Designing a minibinder against proteasome assembly chaperone 4

The surface this binder covers on proteasome assembly chaperone 4, from Eucarida, is a stretch of beta strands rich in leucine and other nonpolar side chains, bordered by loops.

Target sequence: MEGMDEIAPGLGLQEFCSQQGDSTIYYHLLNLSGSVYVWVGTEQGNLEGMVAALGSRLGPSAVTTLLGSSDAQSLQASHLAERLQRRTQRHILLSLNLPSDELIPHVEQRLLEELCVV

Starting binder, 84 residues: SLLSEEDKEALMRFFANRRGRLYLKDGVPTVEIESPDPEDPAVLFFYVEVIDGKDTLVIDKVYLDENGEEQVLTLEFIIKKLNQ

Predicted starting complex, target first:
């Protein structure tokens, strides 16, 4: 084992973007063991909310809001996190920072394409 | 295997890049994020702790309940190094 070869973490950091209409959407993902953190937004540094969808082998996912429970997008973010958890079977930590809920279907499709690779 | 201090700092910088404040709390690199929502005041603390021999991302949410009493919700996410 060579400790010097581990100067940078072996974390699954991903950054990419997509385009929907006039909106450029940025994605920052951090892959953990059995979990993934997802930040999505159209402007750098926005943090309007954060939700967690935790999987359970005995039933539906448990969803909790960490930040921004009164934000208008909070319910949609919780639903998206739950859907992502169900499709990936990973715990999901999601921060959704979109200017319009109309972008959510596009964002979901793009995230599923990235997270559901065989 | 356990993350190096450099790895922990890199992970914390990732979370700090979204309105977080990075500092040492009792020697532990910690990111503090204050809720931007005045109707849901809370503070999140992100840090790495070794739990059961595994590096674990810990997120503490400190918030006030309906009675105005401080509560803590803690989430734990095991971290594994990914091979290159």
């Amino acid at each position: 084992m060579e400790g010097m070869d581990e100067i940078a973490p072996g974390l699954g950091l991903q950054e990419f973007c997509s385009q929907q209409g006039d909106s450029t959407i940025y994605y920052h993902l951090l892959n953990l063991s059995g979990s993934v953190y997802v930040w999505v937004g159209t402007e750098q540094g926005n943090l309007e909310g954060m939700v967690a969808a935790l999987g359970s082998r005995l039933g539906p996912s448990a969803v909790t809001t960490l930040l921004g429970s009164s934000d208008a997008q909070s319910l949609q973010a919780s639903h998206l996190a739950e859907r992502l958890q169900r499709r990936t079977q990973r715990h999901i930590l999601l921060s959704l920072n979109l200017p319009s809920d109309e972008l959510i279907p596009h964002v979901e499709q793009r995230l599923l394409e990235e997270l559901c690779v065989v | 295997s356990l993350l190096s201090e450099e790895d922990k700092e890199a992970l914390m910088r990732f979370f700090a890049n979204r309105r977080g404040r990075l500092y040492l709390k009792d020697g532990v690199p910690t990111v503090e994020i204050e809720s931007p929502d005045p109707e849901d005041p809370a503070v999140l603390f992100f840090y790495v702790e070794v739990i059961d021999g595994k590096d674990t991302l810990v997120i503490d949410k400190v918030y006030l309940d309906e009675n105005g009493e401080e509560q803590v919700l803690t989430l734990e996410f095991i971290i594994k190094k990914l091979n290159q």

Every structure and outcome here comes from a computer prediction, with nothing measured in a lab. Each candidate adds swaps to the baseline, the best design so far, and is compared with it. Residues belong to the binder unless marked as the target's.

Q: What is your best estimate: do F46Y and K61M strengthen, weaken or preserve binding?

A: They weaken it greatly, by this estimate. On strand 3, F46 rests against target M50, while tyrosine only grazes target M50 and Y37. On strand 4, methionine keeps K61's contact with target L66 but cannot supply its hydrogen bond to the target T65 backbone. Either loss could matter.

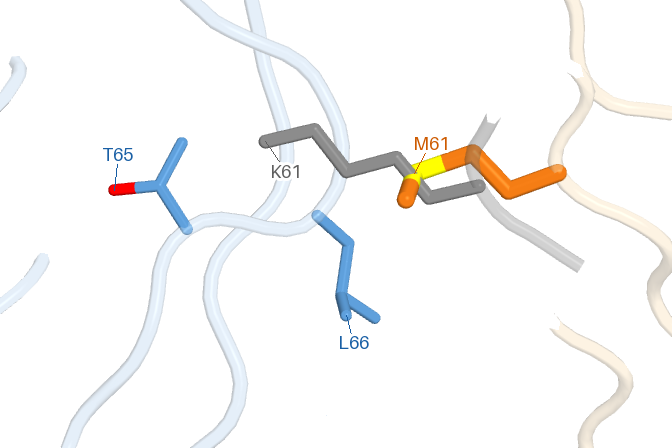
K61M beside target T65 and L66, with the old side chain gray, the new one orange and target residues blue. Here and below, any dashes link polar atoms that lie close in one sampled model; the text follows the consensus of the predictions, so the two can differ.

Q: How does binding shift, if at all, with F14L and L82P?

A: Predicted binding shifts upward, and this candidate becomes the baseline. In helix 1, the smaller L14 keeps target L30 and Y37 while giving up target L13 and H28. Near the chain's end, P82 meets target G10, where leucine had no steady partner. Loop residue R18 also leaves target H28 and W39 for the target Q44 backbone. Neither swap can be credited alone.

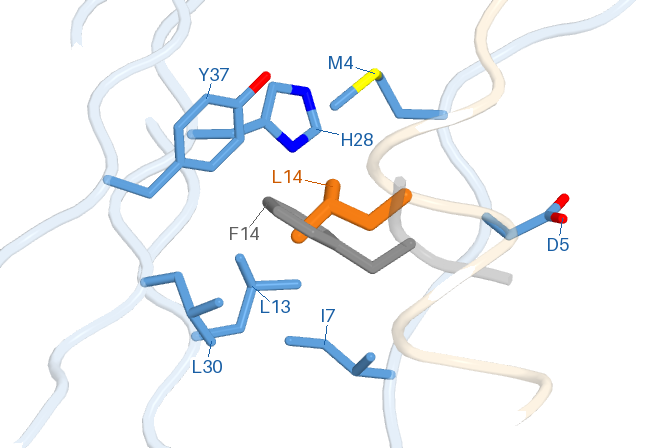
F14L among target L13, H28, L30 and Y37.

Q: Do R13K and L44W leave affinity intact?

A: No, predicted affinity drops sharply. R13 in the helix has no lasting target contact, whereas L44 on strand 3 lies against target L66. The candidate cannot be placed reliably, so crowding by the bulky tryptophan is only a guess.

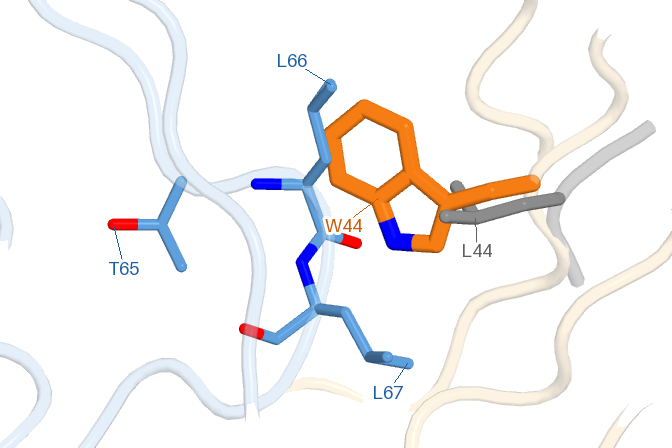
L44W laid onto the earlier pose, near target T65, L66 and L67.

Q: Would you expect L14F and R19F to strengthen, weaken or preserve binding?

A: They are expected to weaken it greatly. F14 regains target L13. In the loop, F19 trades arginine's hydrogen bond to the target L47 backbone for packing against target Y37, W39 and L47. Neighboring N17 and R18 lose their respective holds on target L47 and Q44, so the added rings may displace this loop.

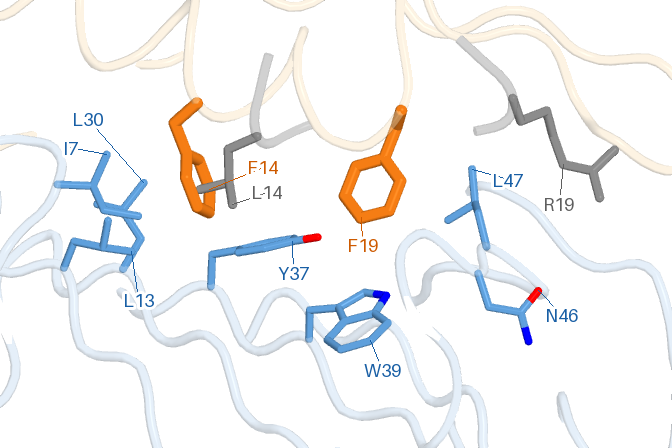
L14F and R19F with target L13, L30, Y37, W39 and L47.

Q: Which way, if any, does binding move with R13K and L14E?

A: It moves far downward in the prediction. Position 13 still has no steady partner, E14 loses leucine's contacts with target L30 and Y37, and the binder shifts. A charged carboxylate probably suits this greasy patch poorly.

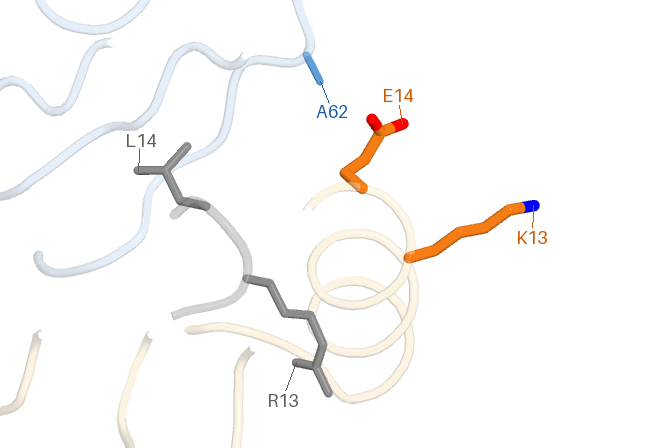
L14E and R13K with target A62, the old binder laid onto the new pose.

Q: Is affinity unchanged by N17S and L44Y?

A: No, computed affinity falls steeply. In the baseline, N17 touches target G45 and L47, and L44 touches target L66. No trustworthy arrangement emerges for the candidate, though another aromatic at 44 raises the suspicion that space there is limited.

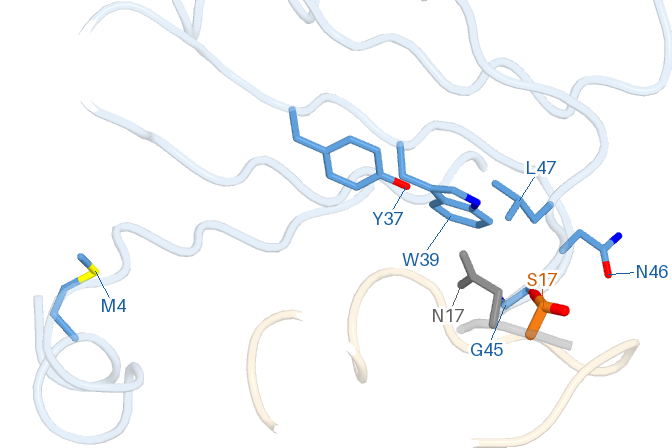
N17S near target G45, N46 and L47.

Q: Do L14I and I79W strengthen, weaken or preserve binding?

A: They weaken it considerably, as modelled. I14 touches target L13 instead of target L30 and Y37. In the final loop, W79 adds target G10 and L30 to isoleucine's contact with target L32. Isoleucine's branch near the backbone may fit the helix poorly, or tryptophan may intrude on the helix's patch.

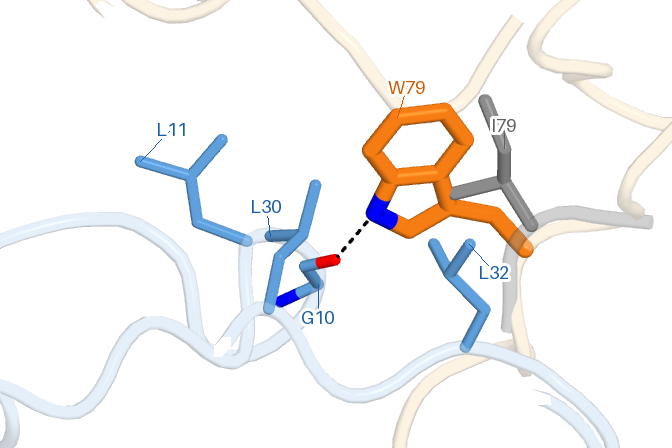
I79W beside target G10, L11, L30 and L32.

Q: How does binding respond to L73M and F77D?

A: Predicted binding shifts sharply downward. On strand 5, L73 brushes target T64 and L66, while F77 nestles among target L32, S35 and L54. Neither replacement holds a contact, and the binder moves. Exchanging a well-packed ring for a charge seems the likelier cause.

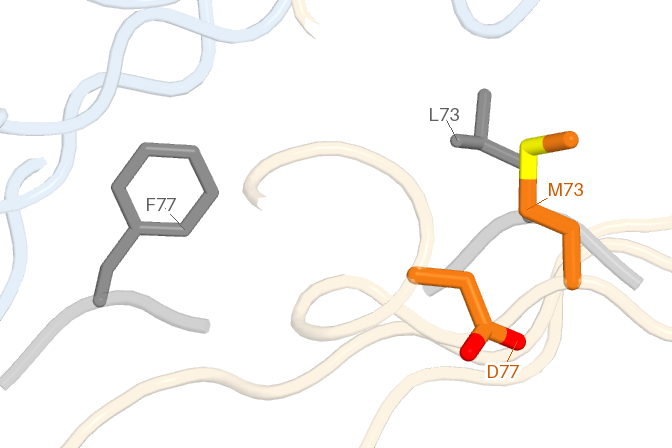
F77D and L73M, with the old binder laid onto the new pose.

Q: Do L11F and L73E leave affinity intact?

A: No, modelled affinity drops a long way. The helix's F11 still meets target L30, and E73 still skims target T64, though no longer target L66. The binder repositions, but these small contact changes do not explain so large a loss.

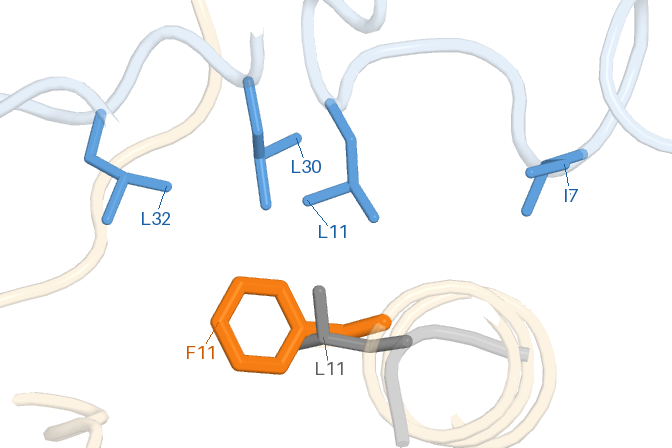
Binder swap L11F near target I7, L11, L30 and L32.

Q: What is your estimate for R18I and F46Y: stronger, weaker or preserved binding?

A: Much weaker, by this estimate. R18 forms a salt bridge with target E43 and hydrogen bonds along target Q44 to N46, while F46 covers target M50. Isoleucine lacks a polar side chain and tyrosine adds a hydroxyl, but their contacts are unknown because the candidate's placement is uncertain.

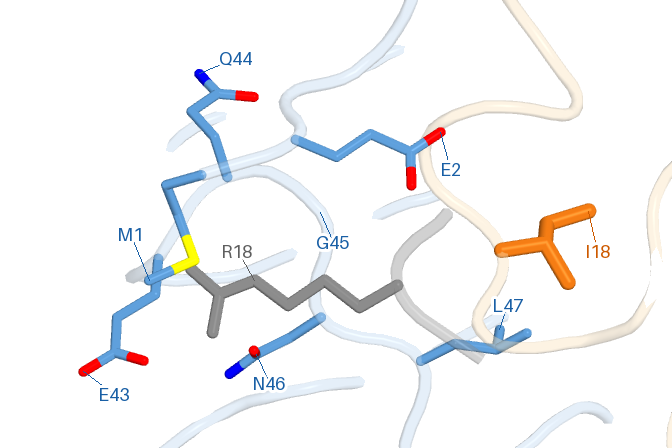
R18I laid onto the earlier pose, along target E43 to L47.

Q: How does binding shift, if at all, with L44Y and P82E?

A: It shifts far downward in the calculation. The swaps replace the partners of target L66 and G10, and no dependable complex results. An aromatic at 44 is again suspect, although it is never tested alone.

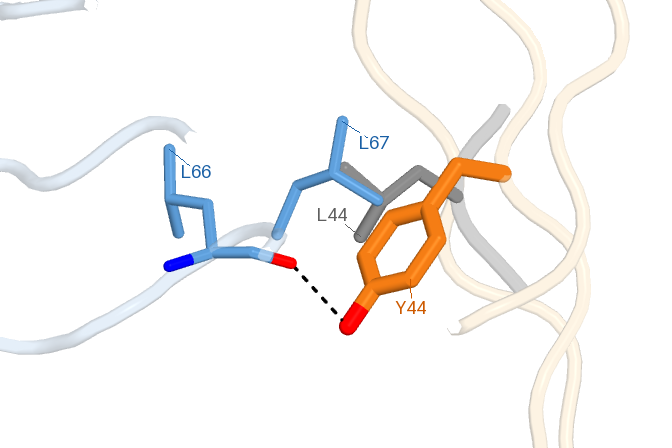
L44Y beside target L66 and L67.

Q: Does affinity stay the same with L11H and R19W?

A: No, predicted affinity drops heavily. In the baseline, L11 leans on target L30 and R19 bonds to the target L47 backbone. Histidine's polarity or tryptophan's bulk could interfere, but the modelled complex is too uncertain to tell.

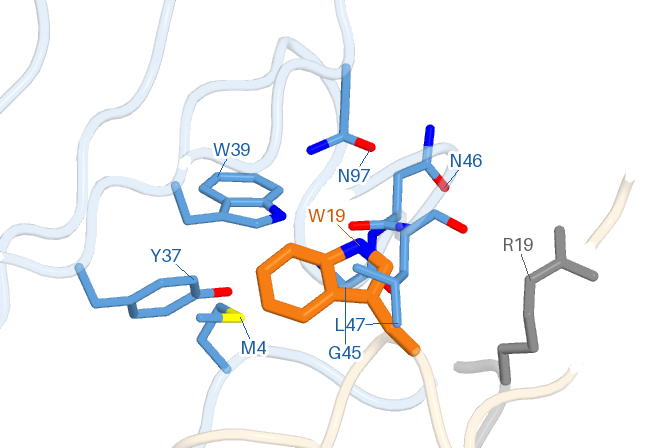
R19W laid onto the earlier pose, near target Y37, W39 and L47.

Q: Would L14Y and I78V strengthen, weaken or preserve binding?

A: They roughly preserve it, by this estimate, and the baseline stays. Y14 loses target L30 but reaches target L13 and hydrogen bonds to target H28 and Y37, perhaps an even trade. On strand 5, V78 keeps isoleucine's packing and backbone hydrogen bond with target S33.

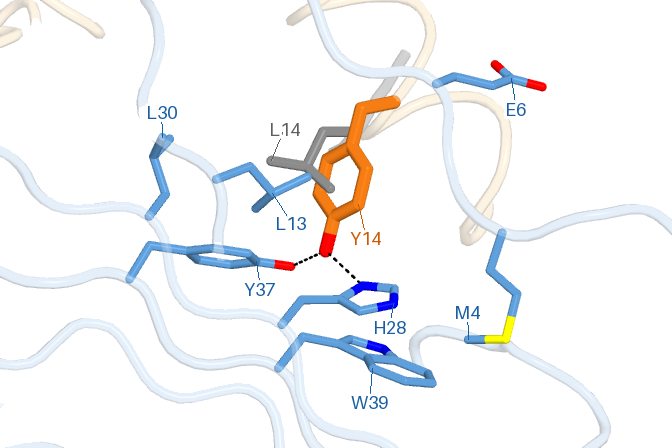
L14Y among target L13, H28, L30 and Y37.

Q: Which way, if any, does binding move with K80P and K81D?

A: Predicted binding moves upward, and both swaps join the baseline. P80 sits against target L32 instead of lysine's partner, target S33, while I79 lets go of target L32. D81 loses lysine's faint touch on target G10. Proline may stiffen this loop in a useful shape, though the change in charge could also contribute.

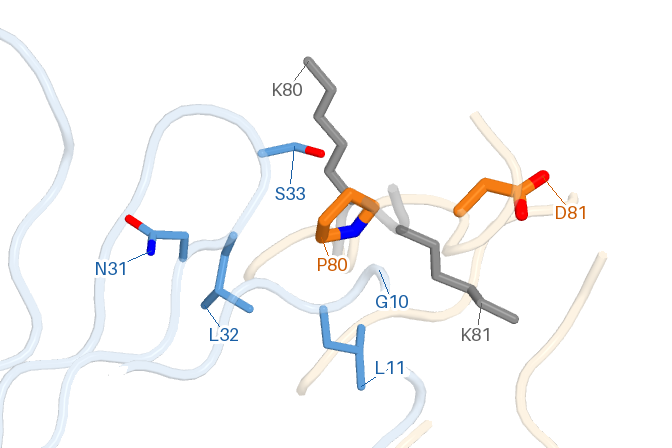
K80P and K81D near target G10, L32 and S33.

Q: Do L14Y and R18H leave affinity intact?

A: No, computed affinity drops. Y14 again gives up target L30 and bonds to target H28. H18 leaves target E43, Q44 and G45 for target W39, N46 and L47, and N17 loses its contacts too. Since tyrosine was tolerated in an earlier pairing, the rearranged loop is the more plausible cause.

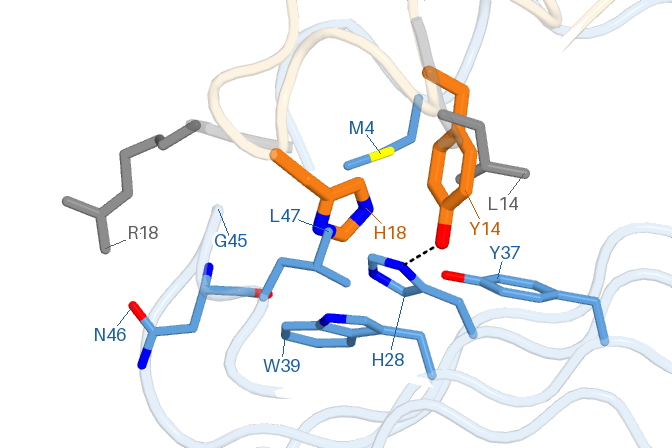
R18H and L14Y with target H28, Y37, W39, N46 and L47.

Q: Do you expect N17L and K61Q to strengthen, weaken or preserve binding?

A: They are predicted to weaken it. L17 keeps target G45 and L47, and Q61 keeps the bond to the target T65 backbone while adding one to target L66. Nearby I59 slips off target L66, but the contacts offer no clear explanation.

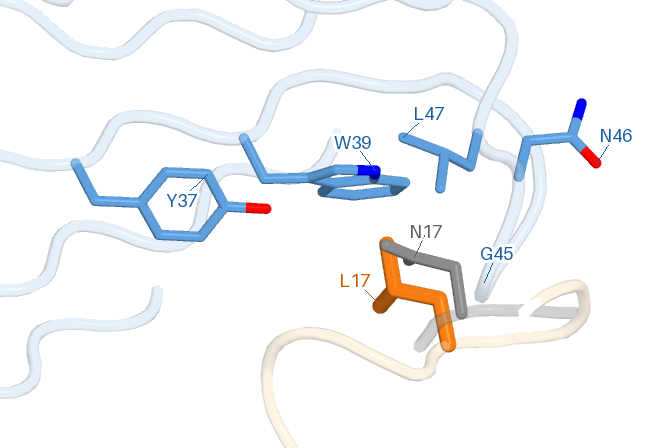
N17L beside target G45, N46 and L47.

Q: How does binding respond to R18N and P82L?

A: Predicted binding hardly shifts, so the baseline stands. N18 loses the salt bridge to target E43 yet keeps the backbone pairing with target G45 and adds another hydrogen bond there. L82 retains target G10 and gains target L11. The salt bridge appears dispensable, at least in this combination.

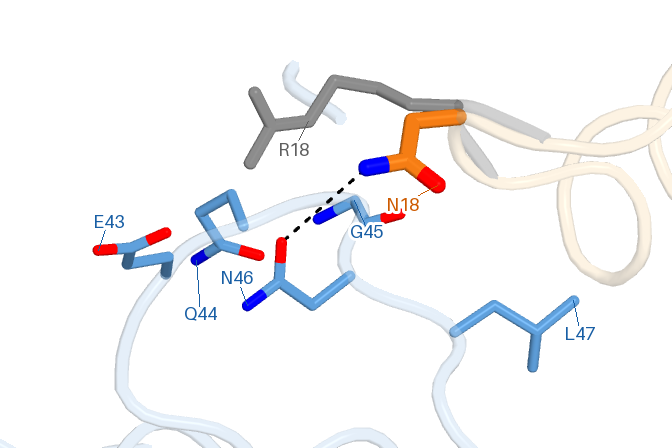
R18N alongside target E43, Q44 and G45.

Q: Is affinity unchanged by S35I and I78P?

A: No, expected affinity falls sharply. Loop residue S35 only grazes target L67, whereas I78 pairs backbones with target S33. Proline has no amide hydrogen and distorts strands, so it may break that pairing, though no reliable structure confirms this.

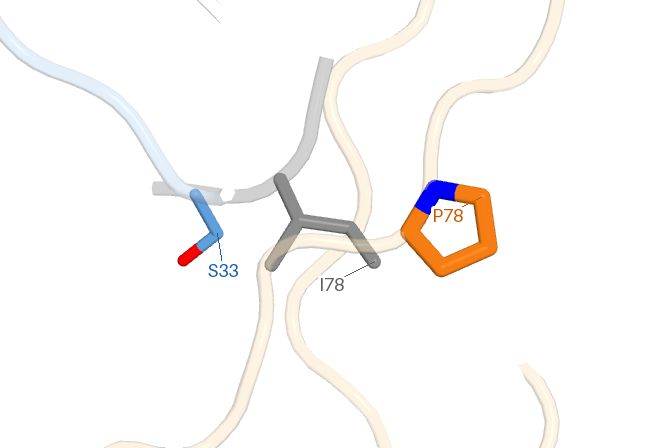
I78P laid onto the earlier pose, beside target S33.

Q: Do D7S and L57Q strengthen, weaken or preserve binding?

A: They weaken it greatly, by this estimate. The helix's D7 touches target A8, and L57 on strand 4 just reaches target L32. These modest contacts do not explain the result, and the candidate has no convincing placement. Polar glutamine might disturb the binder's own fold.

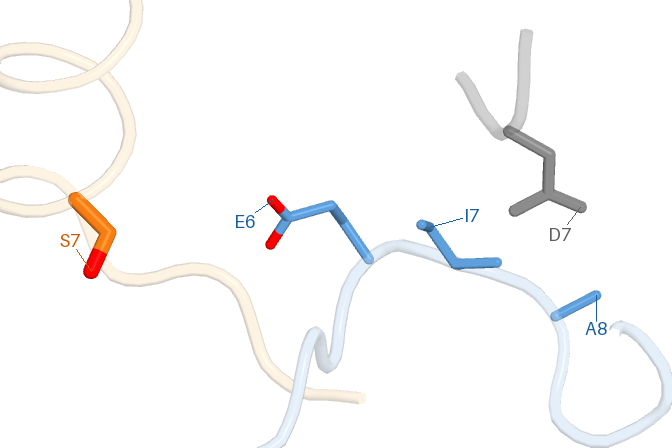
D7S laid onto the earlier pose, near target E6, I7 and A8.

The best design overall carries F14L, K80P, K81D and L82P. It is predicted to bind far better than the start, with a confidently modelled interface.

Final sequence: SLLSEEDKEALMRLFANRRGRLYLKDGVPTVEIESPDPEDPAVLFFYVEVIDGKDTLVIDKVYLDENGEEQVLTLEFIIPDPNQ

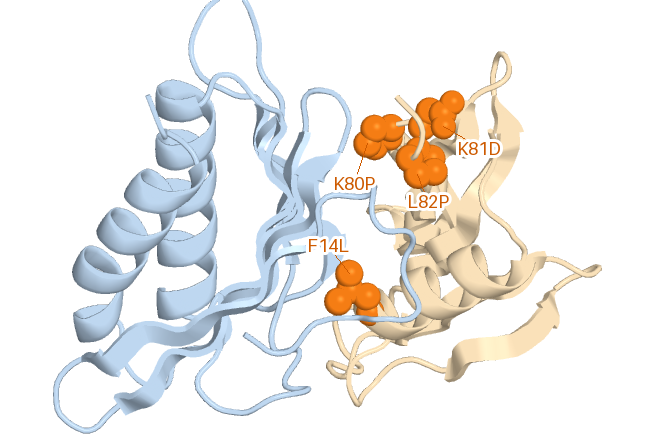
The final complex, with the target pale blue, the binder pale orange and side chains that differ from the start as orange spheres.

The predictions favor a binder that covers this target's strands with well-fitted nonpolar side chains. L11, L14 and F15 cover the patch around target L30 and Y37, with tyrosine also tolerated at 14 alongside I78V. L44, I59 and L75 gather around target L66, F46 meets target M50, and F77 sits by target L32 and L54.

Around that core, they favor hydrogen bonds to the target's backbone: lysine at 61 for target T65, arginine or asparagine at 18 for target G45, and isoleucine or valine at 78 for target S33. Prolines at 80 and 82 suit the final loop, and leucine also appears acceptable at 82.

Because every swap comes paired, the warnings are inferences. The predictions disfavor aromatics at 19 and 44, tyrosine at 46, acidic residues at 14 and 77, proline at 78, and the replacements tried for L11 and L73.